# Side-chain replacements in a minibinder against a C-deglycosylation enzyme beta subunit

The target is the C-deglycosylation enzyme beta subunit from Alteromonadaceae, or possibly one domain of it.

Target sequence: MTLEASVIKDDAVRSTPSGYEVDVRIAWYRSLPIACLENLSVSINEQQFTADQISIRVNDILIPVNKAGELLDEWWFTQDPITAILPTSSPLSSGETATVNVSLATRIPYIIIGPDTALVQRTDVSKEVTIQ

Starting binder: LNVEELEELIEREEGVDAHVFEFPNFLVVVGHLRDNERGRDLYDYDDYDNTVDLIIYIGEDGDFRVSQYGDVVLSEDAMIRIARRVIRIVRRYQ

Here is the predicted structure of the unmutated complex.
């Protein structure tokens, strides 16, 4: 299975004046509503970013990732990443290398495993990248 | 249960992208199937056209259930036939 290999591409991480942007692709065979993103955390080297620190940009919408459940009509398409916004005062510079770890939980709404309970897939990816 | 080995075995033998989820009393195998009668436009973002997920719930003692989700609807006979082939692989692996 190669779903995890596509979550973070080689050029997914950019340095910005206020921190990082990380392009994150869906870890599933089908596009799903953004509301199906149940958790997201990212680390870059030793620096950890938890869901309460992360905003996402999908299309032209910027929201805290903890409010992804409010985006019932926006889709995470298999061909399009969403962008995680990671605030830090000391981002690495373009051209530096880093280890990026992404943990996400994705609800698969059409796979029912119990009463009112859809399957939640948990995905952990670790990748060496060059900061863009 | 080595889920990754089982996924690779299913993919190799059936040519189906597979994802396996383990639960205390059953497994769920999700197969991502394509209808090859319609070619896909490689630049088209609507990648799930002509595809269907086959969801196979595999219990103890030969029990199983299957459902499907997607653009394409498989006949009941096709669903069952594919599920039985996958179940044979799972049983052999275990």
């Amino acid at each position: 299975m190669t779903l995890e290999a596509s979550v973070i591409k080689d050029d997914a991480v950019r340095s910005t004046p206020s921190g990082y942007e990380v392009d994150v692709r869906i870890a599933w065979y089908r596009s799903l509503p953004i509301a199906c993103l149940e958790n997201l955390s990212v680390s870059i080297n030793e620096q950890q970013f938890t869901a309460d620190q992360i905003s996402i940009r999908v299309n032209d919408i910027l929201i805290p990732v903890n409010k992804a459940g409010e985006l019932l009509d926006e889709w995470w398409f298999t061909q399009d990443p969403i962008t995680a916004i990671l605030p830090t005062s000391s981002p690495l510079s373009s051209g530096e290398t880093a280890t990026v770890n992404v943990s996400l939980a994705t609800r698969i709404p059409y796979i029912i495993i119990g009463p009112d309970t859809a399957l939640v897939q948990r995905t952990d990816v670790s990748k060496e990248v060059t900061i863009q | 249960l080595n889920v990754e080995e089982l996924e690779e075995l299913i993919e190799r033998e059936e040519g189906v992208d597979a994802h396996v989820f383990e639960f205390p009393n059953f497994l769920v195998v999700v197969g991502h199937l394509r209808d090859n009668e319609r070619g896909r436009d490689l630049y088209d973002y609507d990648d799930y056209d002509n595809t269907v997920d086959l969801i196979i719930y595999i219990g103890e003692d030969g029990d199983f259930r299957v459902s499907q989700y997607g653009d394409v609807v498989l006949s009941e006979d096709a669903m069952i036939r594919i599920a039985r082939r996958v179940i044979r692989i799972v049983r052999r692996y275990q």

All structures and effects described here come from computation, not from experiment.

1. After D17->W and Y69->E, predicted affinity for the target is about the same, and the starting design stays. Binder W17 lies against target Y29, as the aspartate did. Binder E69 keeps the tyrosine's contact with target Y110 and trades packing on target R30 for a backbone hydrogen bond.

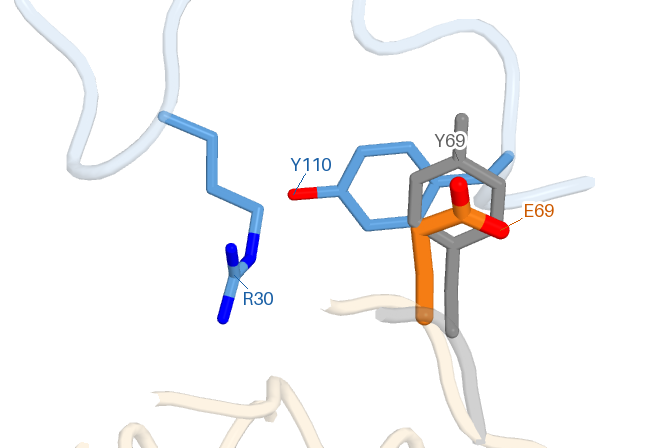
Y69->E beside target R30 and Y110, with the old side chain gray, the new one orange and target residues blue. These views use one predicted model apiece and draw its polar contacts as dashes; the text counts only contacts that most of the models share.

2. The variant with E7->L and Y45->L has far lower predicted affinity and is discarded. Binder E7, in the first helix, only grazed target M1, and loop residue Y45 only grazed target Q79. The variant cannot be placed reliably on the target, which such faint contacts do not explain.

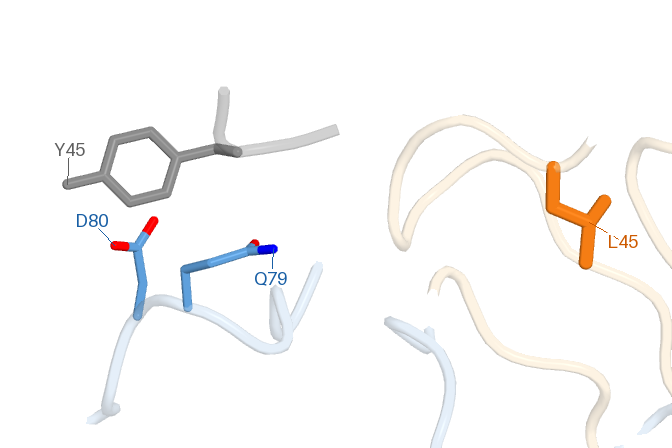
Y45->L, laid onto the earlier pose, near target Q79 and D80.

3. Consider D53->W and Y57->M. Predicted affinity is sharply lowered, and no dependable binding mode emerges. In the binder's third strand, D53 formed a salt bridge with target R30 and a hydrogen bond with target Y110, while Y57 bonded to the backbone of target I112. The new side chains probably cannot reproduce these polar links.

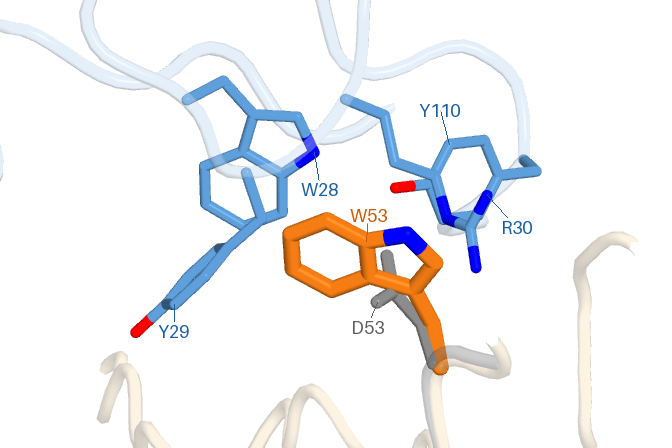
D53->W, laid onto the earlier pose, among target W28, Y29, R30 and Y110.

4. E11->I with Y48->F is predicted to be indistinguishable from the best design so far, and is not kept. Binder E11 brushed target M1, and binder Y48 brushed target R30 and S31. Neither replacement makes a lasting contact, so the added hydrophobicity appears to go unused.

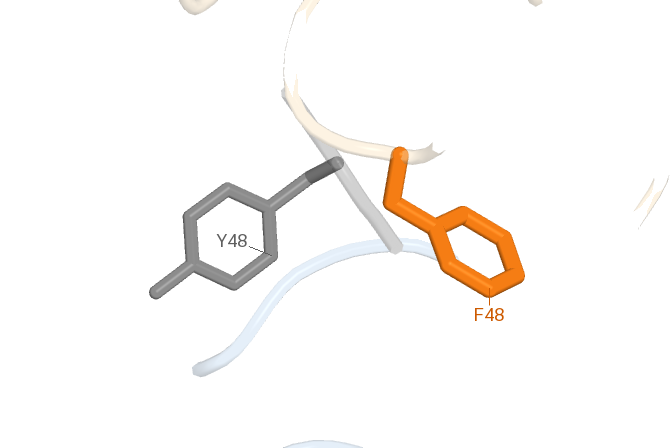
Y48->F, with the old binder laid onto the new pose and no target residue close enough to draw.

5. Carrying A18->R and Y48->F, the binder is expected to attach far less firmly, and its position becomes uncertain. Binder A18, in the first strand, lay just within reach of target Y29. Since Y48->F is tolerated in round 4, suspicion falls on the large, charged arginine, although it is not tested alone.

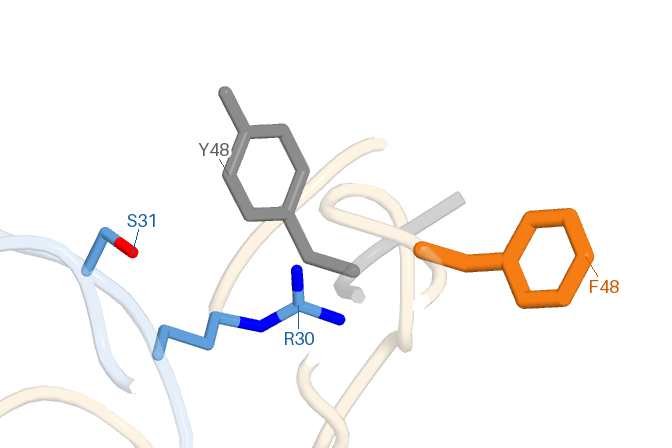
Y48->F, laid onto the earlier pose, near target R30 and S31.

6. After F21->W and T51->S, predicted affinity is higher, and both replacements are carried forward. In the binder's first strand, W21 meets target W28, L119 and Q121, as the phenylalanine did, while loop residue S51 preserves the hydrogen bonding to target R30. The larger ring may cover its patch more fully, but the partners are unchanged and neither replacement can be credited alone.

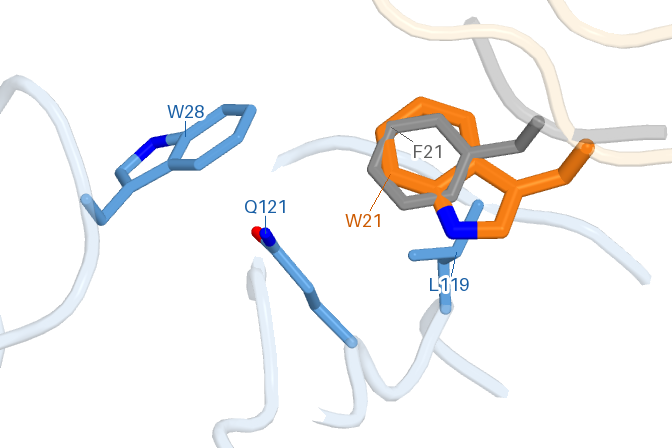
F21->W against target W28, L119 and Q121.

7. The variant with H19->M and W21->Y has higher predicted affinity and becomes the best design so far. Binder M19 packs against target L3 and Y29, giving up the histidine's contacts with target M1 and W28 and its hydrogen bond to Y29. Binder Y21 leaves target W28, stays on L119 and gains a hydrogen bond to Q121, while binder V30 picks up target I111. Tyrosine plausibly suits this mixed patch by offering a ring to the leucine and a hydroxyl to the amide, though methionine may share the credit.

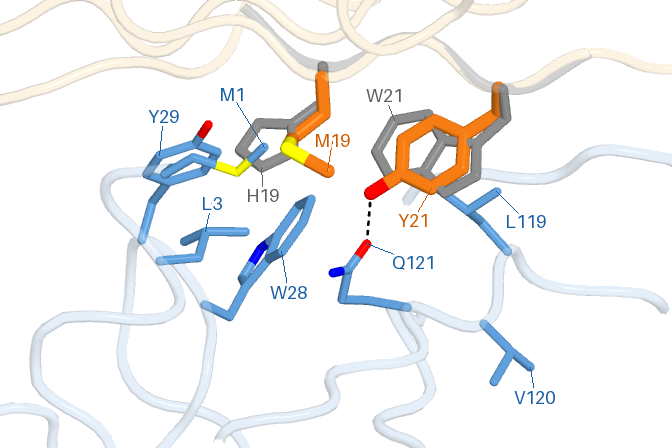
H19->M and W21->Y with target L3, W28, Y29, L119 and Q121.

8. Consider F26->Y and D53->N. Relative to the best design so far, modelled affinity is greatly lowered, with no trustworthy placement. Binder F26 scarcely reached target I113, whereas binder D53 engaged target R30 and Y110. Asparagine has nearly the shape of aspartate but no charge, which suggests that the salt bridge matters, although the new tyrosine could also interfere.

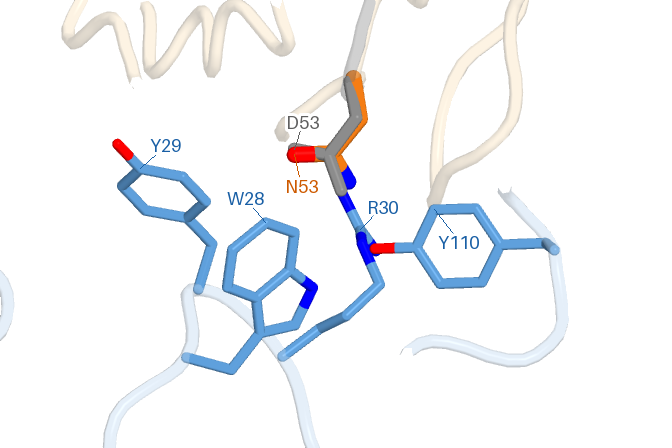
D53->N, laid onto the earlier pose, among target W28, Y29, R30 and Y110.

9. V28->I with D53->I is predicted to bind much more loosely, and the complex is poorly defined. Binder V28, in the second strand, made only glancing contact with target I111 and I113. Isoleucine at binder position 53 can neither pair with the charge of target R30 nor hydrogen-bond to target Y110, making it the likelier cause.

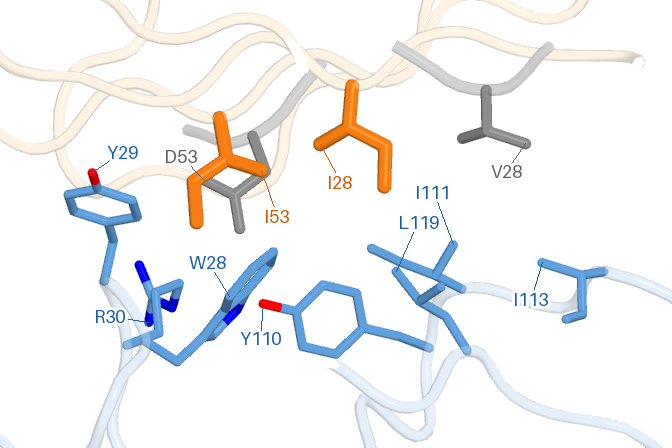
D53->I and V28->I with target R30, Y110, I111 and I113.

10. Carrying S51->Y and Y69->F, the binder is expected to hold far less firmly. Binder F69 still rests against target R30 and Y110, but the serine's hydrogen bond to R30 gives way to a backbone one. Binder M19 gains target W28, while binder F23, V30 and I55 lose their packing on target L119, W28 and Y110, respectively. A bulky ring in the loop may disturb how the strands sit.

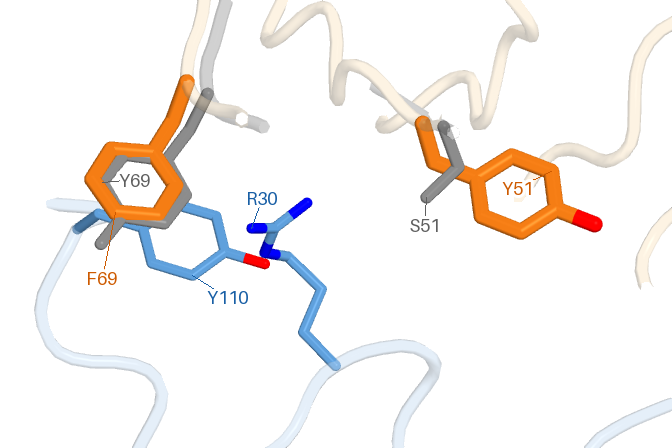
S51->Y and Y69->F beside target R30 and Y110.

11. After E4->F and D17->K, computed affinity is much lower, and no convincing pose is found. Binder E4 had no persistent target contact, while binder D17 lay against target Y29. Position 17 accepts tryptophan in round 1, so positive charge is a more plausible problem than size, though the helix replacement may contribute.

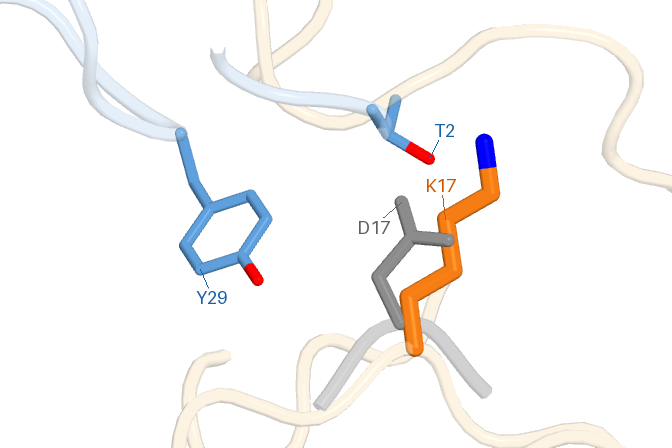
D17->K, laid onto the earlier pose, near target T2 and Y29.

12. The variant with H32->E and G70->D has far lower predicted affinity than the best design so far. Binder position 32 still meets target Y29, and position 70 still only skims target R30, but the binder shifts on the target. Extra acids near this arginine thus bring no assured benefit, and the local contacts leave the loss unexplained.

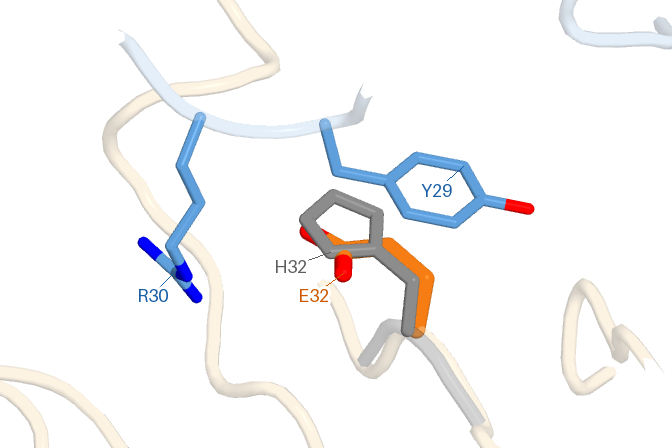
H32->E beside target Y29 and R30.

13. Consider D53->G and Y69->L. Predicted affinity is steeply lowered. Binder L69 retains the packing against target R30 and Y110, but G53, lacking a side chain, loses hold of both. Binder V30 also parts from target I111, and binder Y57 from the backbone of target I112. The aspartate may therefore help to position the wider interface.

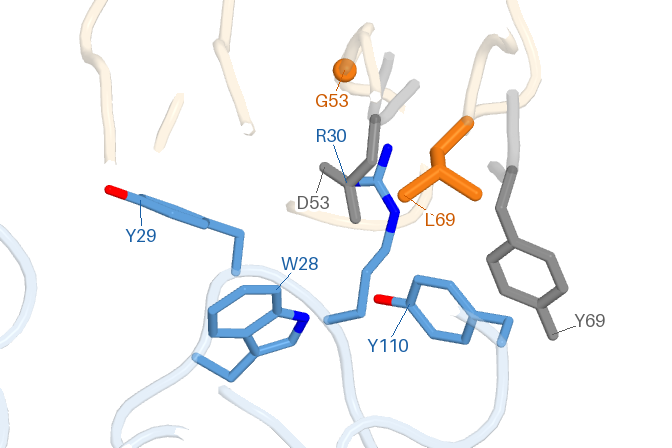
D53->G and Y69->L among target W28, Y29, R30 and Y110.

14. S51->Q with V52->D is modelled as far looser than the best design so far. Binder Q51 loses the serine's hydrogen bond to target R30, and D52, like the valine, hardly reaches that arginine. The pose moves, the salt bridge from binder D53 breaks, and binder D17 and I55 come away from target Y29 and Y110, respectively. Either the longer loop side chain or the new charge in the strand could be responsible.

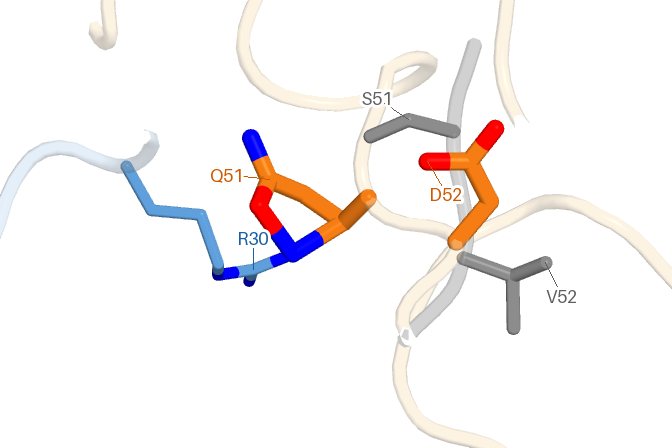
S51->Q and V52->D near target R30, with the old binder laid onto the new pose.

15. Carrying D17->E and F23->H, the binder is expected to attach about as firmly, and the pair is not adopted. Binder E17 meets target T2 instead of Y29, while binder H23 keeps target I113 but loses L119. In a shifted pose, binder L27 takes up target L119 and binder V29 reaches target W28 and Y29, perhaps offsetting contacts lost by binder V30 and S51.

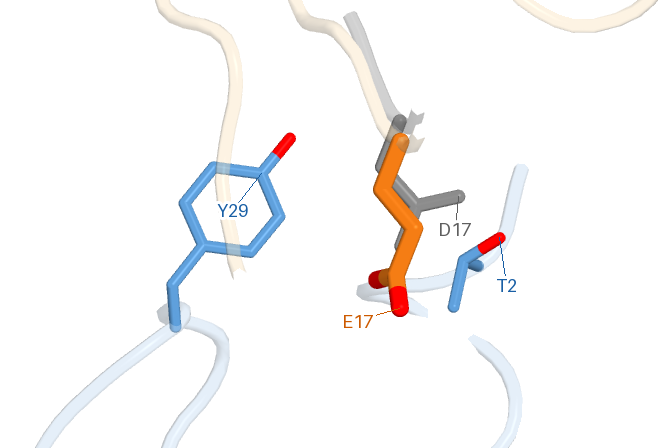
D17->E near target T2 and Y29.

16. After V73->S and I87->A, predicted affinity is higher, and both are kept. Neither binder position, 73 in a loop or 87 in the second helix, touches the target steadily before or after. Binder D17 gains a hydrogen bond to target Y29, so the effect may be indirect, but the contacts do not show how it arises.

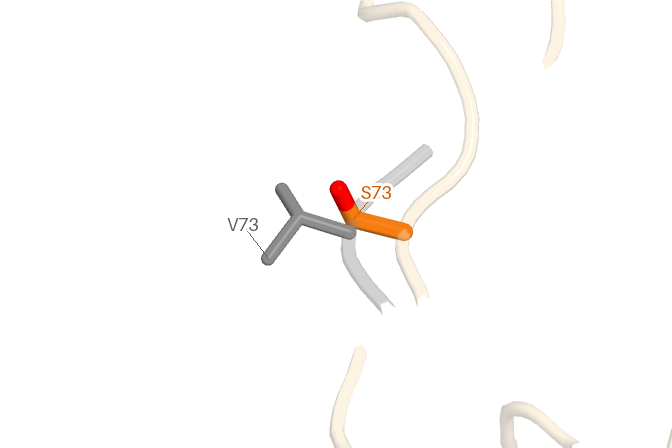
V73->S, with no target residue close enough to draw.

The design from round 16 is the best overall, with predicted affinity far above that of the start. Its net replacements are H19->M, F21->Y, T51->S, V73->S and I87->A.

Final binder: LNVEELEELIEREEGVDAMVYEFPNFLVVVGHLRDNERGRDLYDYDDYDNSVDLIIYIGEDGDFRVSQYGDVSLSEDAMIRIARRVARIVRRYQ

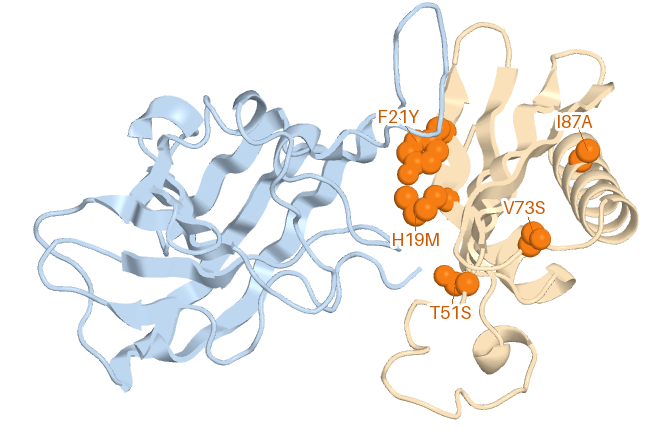
The final complex, with the target pale blue, the binder pale orange and the side chains that differ from the start as orange spheres.

The predictions favor a binder that meets target R30 and Y110 with an aspartate at position 53, supported by a small hydroxyl side chain at 51. In the final complex, binder Y69 packs against the same pair, and binder D71 also forms a salt bridge with R30. Around this polar center, the favored strands are largely hydrophobic: binder M19 on target L3 and Y29, binder V30 on target W28 and I111, binder I55 on target Y110 and I111, and binder F23 on target I113 and L119. Binder Y21, Y57 and D17 add hydrogen bonds to target Q121, the I112 backbone and Y29, respectively.

The predictions disfavor every variant that removes binder D53, as well as those with a large side chain at 51, a positive charge at 17 or 18, acids at 32 and 70, or leucines at 7 and 45. Because the replacements come in pairs, each preference at a single position remains an inference.